# Nanobody side chains against a DUF1801 protein

The target is a DUF1801 domain-containing protein from the Bacteroidota/Chlorobiota group.

Target sequence: MTILDQYLKTIPASHHELVQFLDSVITGAAPMLTSSLKWSNLTYGASKNACAIVTHKNHVNLQFFQGAHLNDPQSLLMGTGKDMRHIKYASVDEIDAEYVAILLHQAISR

Starting nanobody, numbered sequentially along the chain: QVQLQESGGGLVMTGGSLRLSCAVSGRYVFPFGMAWFRQAPGKEREFVSGMTFVDKNTYSADSVKDRFTISRDKTKNTVYLQMNSLKPEDTAVYYCAAPARYPLVVSTTPGDYDYWGQGTQVTVSS

All structures and binding outcomes here are computed predictions, and none comes from an assay.

## CDR3 and CDR1 against the target's helices

Problem: What does the replacement Y102L in CDR3 do to predicted affinity for the target?

Solution: It lowers it. The binder's Tyr102 rests against target Ala29 and His105, whereas the leucine candidate cannot be placed with confidence. Leucine may be a poor substitute for a broad, flat ring.

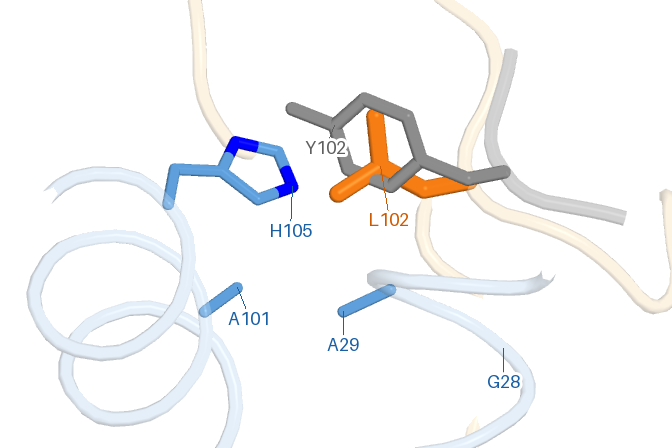
Y102L near target Gly28, Ala29, Ala101 and His105, with the old side chain gray, the new one orange and target residues blue. Here and below, any dashes link polar atoms that lie close in one sampled model; the description keeps to bonds found in a majority of the models.

Problem: Does P31V in CDR1 compromise predicted binding?

Solution: No, it strengthens it, and this candidate becomes the baseline. Neither side chain holds a steady target contact, so removing proline's backbone constraint may let the loop resettle. Binder Tyr28 moves from target Gln20 to Phe21 and Val92, binder Phe30 gains target Ser24, and binder Phe32 leaves target Gly28.

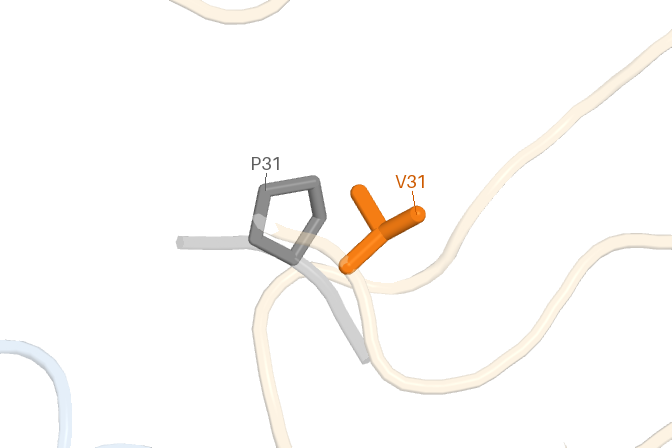
P31V, with no target residue close enough to draw.

Problem: What is the predicted effect of Y102F on binding?

Solution: Neutral, so the baseline stays. Phenylalanine still lies against target Ala29 and His105, although the baseline's backbone hydrogen bond to target Gly28 is absent. The hydroxyl seems dispensable.

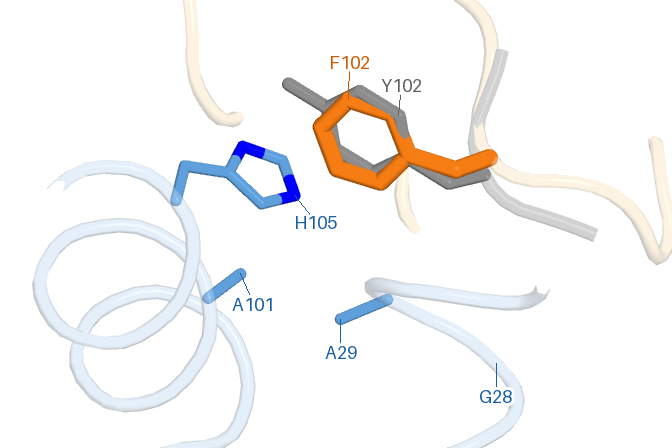
Y102F beside target Gly28, Ala29, Ala101 and His105.

Problem: What do V29T in CDR1 and R101Q in CDR3 together do to expected affinity?

Solution: They leave it about the same, and neither is kept. Binder Val29 only grazes target Phe21, and threonine makes no steady contact. Binder Arg101 brushes target Gly28, while glutamine settles against the target's Pro31. These peripheral contacts appear to matter little.

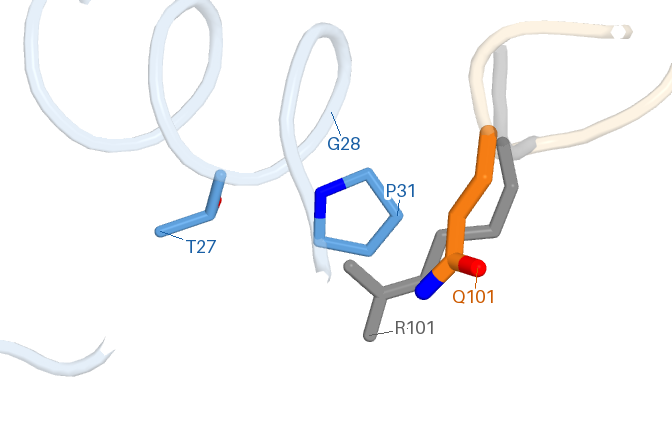
R101Q near target Thr27, Gly28 and Pro31.

Problem: Does Y28F in CDR1 compromise modelled binding?

Solution: No, it is essentially intact, and the baseline stays. The ring still meets target Glu17, Phe21 and Val92. Its hydrogen bond to Glu17 goes with the hydroxyl, but binder Arg27 gains a salt bridge to that glutamate, which may compensate.

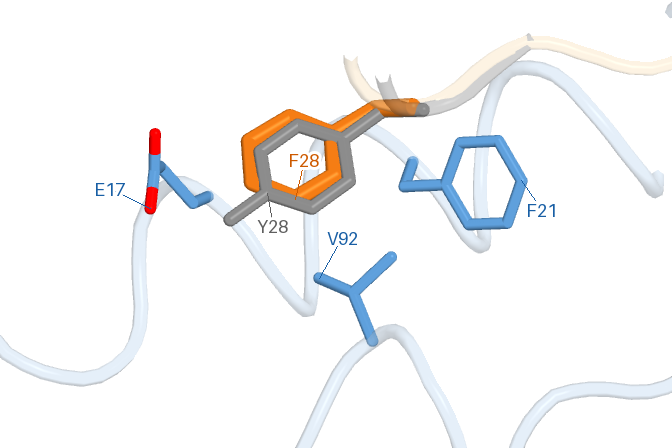
Y28F beside target Glu17, Phe21 and Val92.

Problem: What is the predicted effect on binding of V29T combined with P99F in CDR3?

Solution: Positive, and both enter the baseline. Binder residue 29 still grazes target Phe21, and residue 99 has no steady target contact before or after. Binder Tyr102 gains target Pro31 and Met32, and binder Leu104 reaches target Ala29. CDR3 may have reseated, though neither replacement can be credited alone.

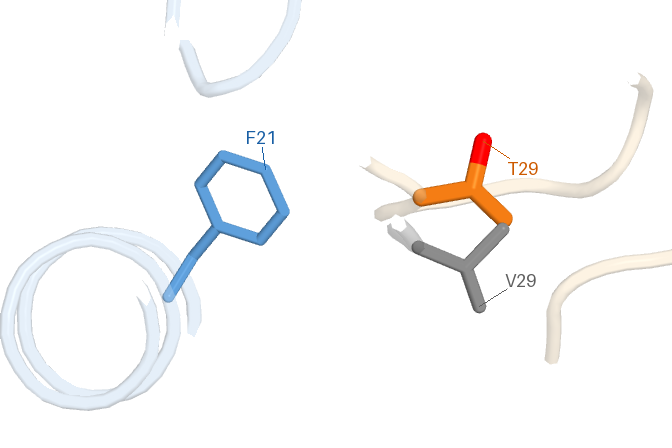
V29T near target Phe21.

Problem: What does A100T in CDR3 do to predicted affinity?

Solution: It lowers it sharply, so alanine stays. Both side chains just skim target Gly28. Binder Tyr28 trades target Phe21, Val92 and its Glu17 hydrogen bond for Gln20 and a backbone hydrogen bond to Ser24, while binder Phe30 gains target Glu98. These shifts do not clearly explain the loss, but a branched side chain may crowd the loop.

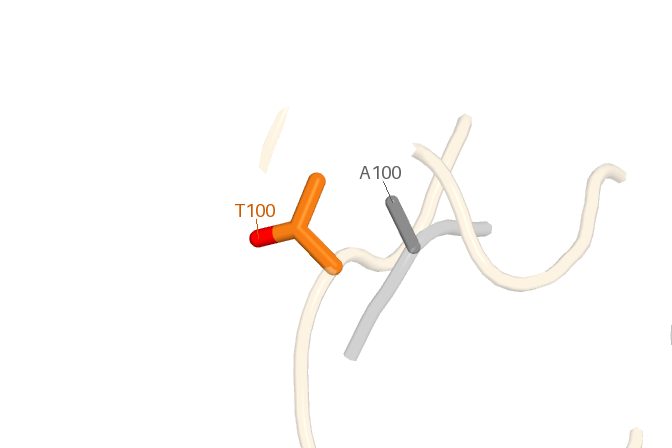
A100T, with no target residue drawn.

Problem: Does F30W in CDR1 compromise expected binding?

Solution: Yes, severely, and the baseline stays. Tryptophan touches the same target residues as phenylalanine: Phe21, Ser24, Val25 and Ala97. Contacts alone do not explain the result, though the larger ring may fit this mostly nonpolar patch badly.

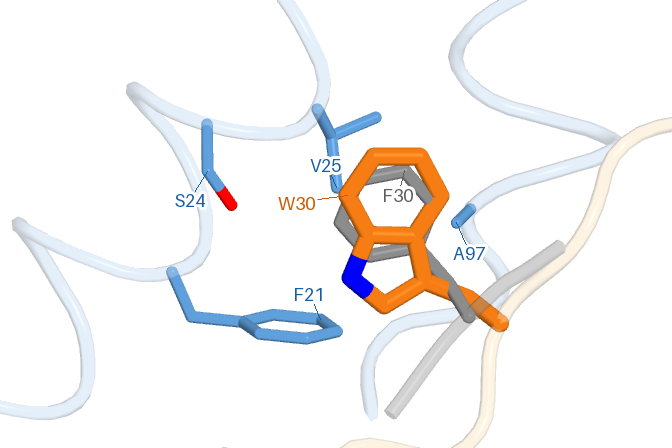
F30W among target Phe21, Ser24, Val25 and Ala97.

Problem: How does P103L in CDR3 affect predicted binding?

Solution: Positively, making this candidate the baseline. Neither side chain steadily touches the target, so the benefit is probably indirect. Binder Arg27 now leans on target Glu17, and binder Phe30 makes a backbone hydrogen bond to target Ser24. Binder Tyr28 gives up target Phe21, Val92 and its Glu17 hydrogen bond for Gln20. A similar move accompanies A100T, so that shift alone cannot account for the gain.

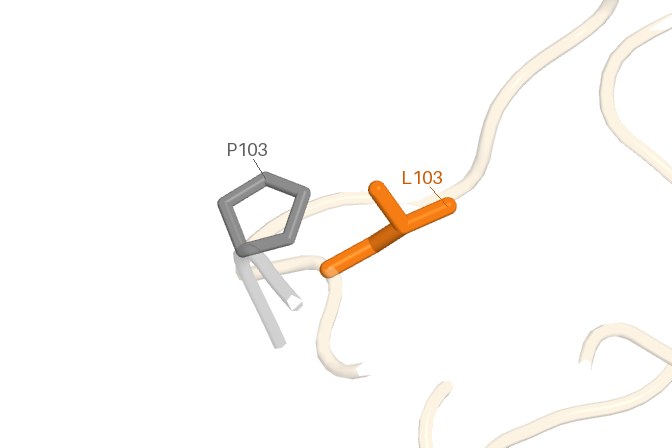
P103L, with no target residue near enough to show.

## Ring positions and the target's acidic edge

Problem: What does F32L in CDR1 do to modelled affinity?

Solution: It lowers it greatly, and phenylalanine stays. The binder's ring covers target Val25, Gly28 and Ala29, while leucine reaches Ala29 and Ala101. Small residues leave a shallow helix surface that a flat ring probably covers better. Binder Tyr28 also swings back toward target Phe21 and Val92, and binder Phe30 loses its bond to target Ser24.

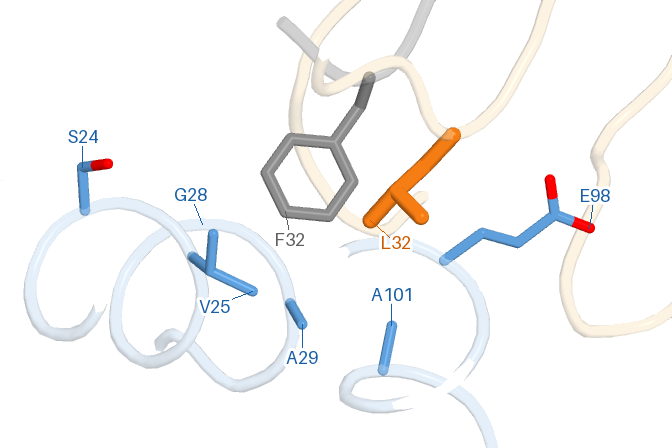
F32L near target Val25, Gly28, Ala29 and Ala101.

Problem: Does Y28V compromise predicted binding?

Solution: Yes, badly, so the baseline stands. Binder Tyr28 lies against target Glu17 and Gln20, whereas valine sits by Phe21 and Val92. Binder Phe30 also loses its Ser24 hydrogen bond and its contact with target Glu98. Since phenylalanine is tolerated at position 28 in an earlier baseline, the missing ring is the likely cause.

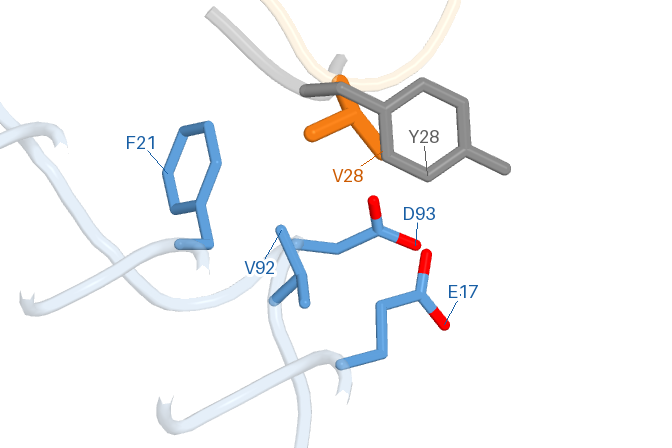
Y28V near target Glu17, Phe21, Val92 and Asp93, with the old binder laid onto the new pose.

Problem: What is the expected effect on binding of R27H in CDR1 together with Y102H?

Solution: Strongly negative, and neither is kept. Binder Arg27 forms salt bridges with target Glu17 and Asp93, while the shorter, mostly uncharged histidine holds no steady contact. Binder His102 keeps tyrosine's contacts with target Gly28, Ala29 and His105. The lost bridges are tempting to blame, but this candidate cannot separate the two replacements.

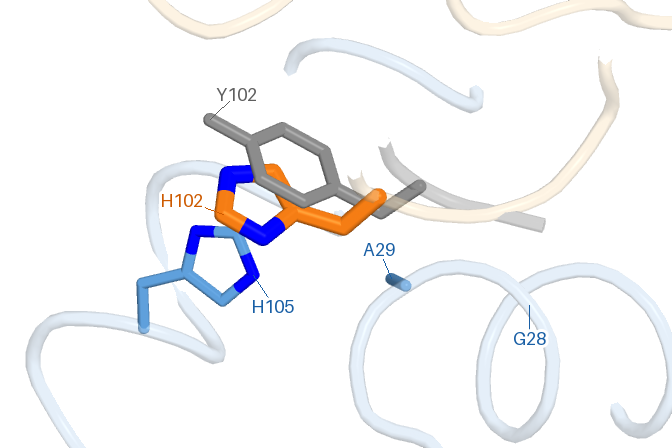
Y102H, from the paired replacement, beside target Gly28, Ala29 and His105.

Problem: What does Y102H alone do to predicted affinity?

Solution: It lowers it steeply, so tyrosine stays. This replacement can account for a large loss by itself, leaving the cost of R27H unknown. Histidine preserves the backbone hydrogen bond to target Gly28 and the contacts with Ala29 and His105, although CDR1 shifts much as it does with F32L. Taken with the leucine and phenylalanine results, this suggests that the site prefers a large, nonpolar ring.

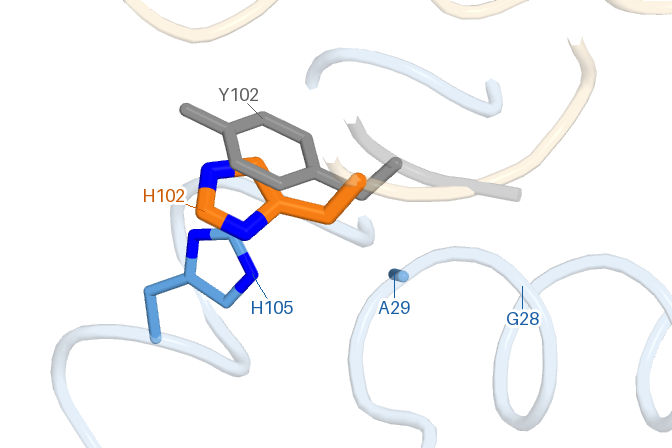
Y102H alone beside target Gly28, Ala29 and His105.

## CDR2 and CDR1 across the helical face

Problem: Does V54T in CDR2 compromise modelled binding?

Solution: Yes, heavily, and valine stays. Binder Val54 presses against target Glu98 and Ala101, while threonine only grazes them and Ile102. Binder Arg27 also loses its salt bridge to target Glu17. Valine and threonine are similar in shape, so the likely problem is a hydroxyl where a methyl group fits.

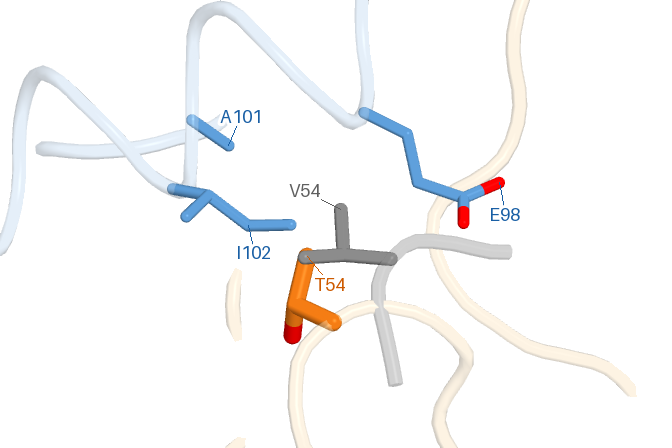
V54T near target Glu98, Ala101 and Ile102.

Problem: What is the predicted effect on binding of Y28A together with F32I?

Solution: Strongly negative, leaving the baseline in place. Binder Tyr28 meets target Glu17 and Gln20, and binder Phe32 covers target Val25, Gly28 and Ala29. Without both rings, no reliable arrangement of the complex emerges. This agrees with Y28V and F32L, though the share of each replacement is unknown.

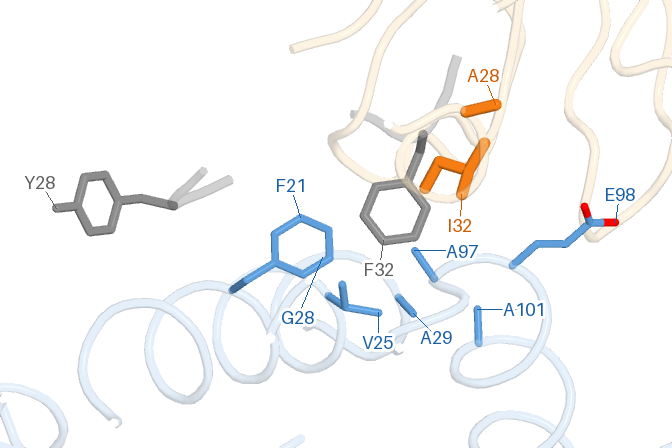
F32I and Y28A near target Phe21, Val25, Gly28, Ala29, Ala97 and Ala101.

Problem: What does T29I in CDR1 do to expected affinity?

Solution: It leaves it about unchanged, so threonine stays. Both binder side chains only brush target Phe21 and Ser24, which probably explains why polarity matters little here.

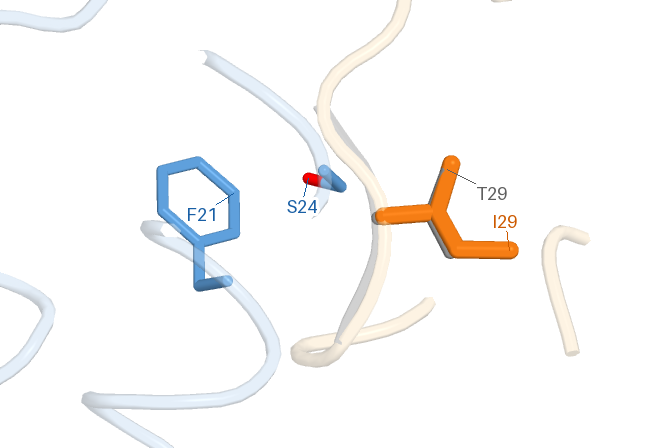
T29I near target Phe21 and Ser24.

## What the target asks of a binder

The best design carries V29T, P31V, P99F and P103L. It is predicted to bind far better than the starting nanobody, with a confidently modelled interface.

Best design: QVQLQESGGGLVMTGGSLRLSCAVSGRYTFVFGMAWFRQAPGKEREFVSGMTFVDKNTYSADSVKDRFTISRDKTKNTVYLQMNSLKPEDTAVYYCAAFARYLLVVSTTPGDYDYWGQGTQVTVSS

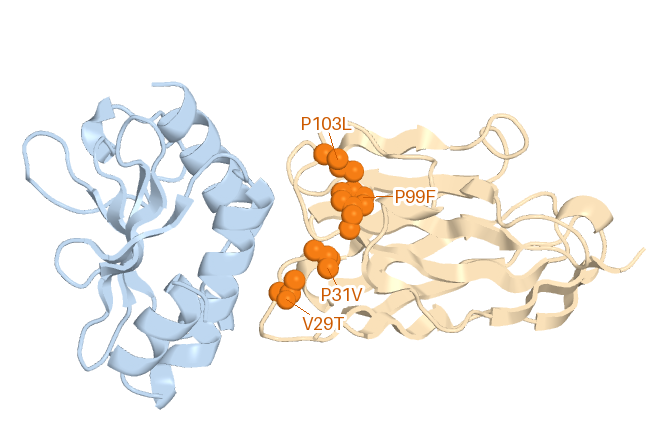
The whole complex, with the target pale blue, the binder pale orange and side chains that differ from the start as orange spheres.

The predictions favor aromatic rings laid across the target's helices. Binder Tyr28 meets target Glu17 and Gln20, Phe30 sits among Phe21, Val25, Ala97 and Glu98, Phe32 covers Val25, Gly28 and Ala29, and Tyr102 meets Ala29 and His105. Phenylalanine serves about as well as tyrosine at 28 and 102 in the baselines where it is tried. Binder position 54 favors nonpolar valine against target Glu98 and Ala101.

Positive charges complement the target's acidic residues: binder Arg27 pairs with Glu17 and Asp93, framework Arg72 with Glu98, and framework Lys74 with Asp96 and Glu98. Binder Phe53 also rests on Glu98. None of these is replaced alone, so their importance is inferred from contacts.

Every improving candidate replaces a binder proline that has no steady target contact, which suggests that loop shape matters. Position 29 is tolerant. The predictions argue against aliphatic side chains at 28, 32 and 102, histidine at 102, tryptophan at 30, and threonine at 54 or 100.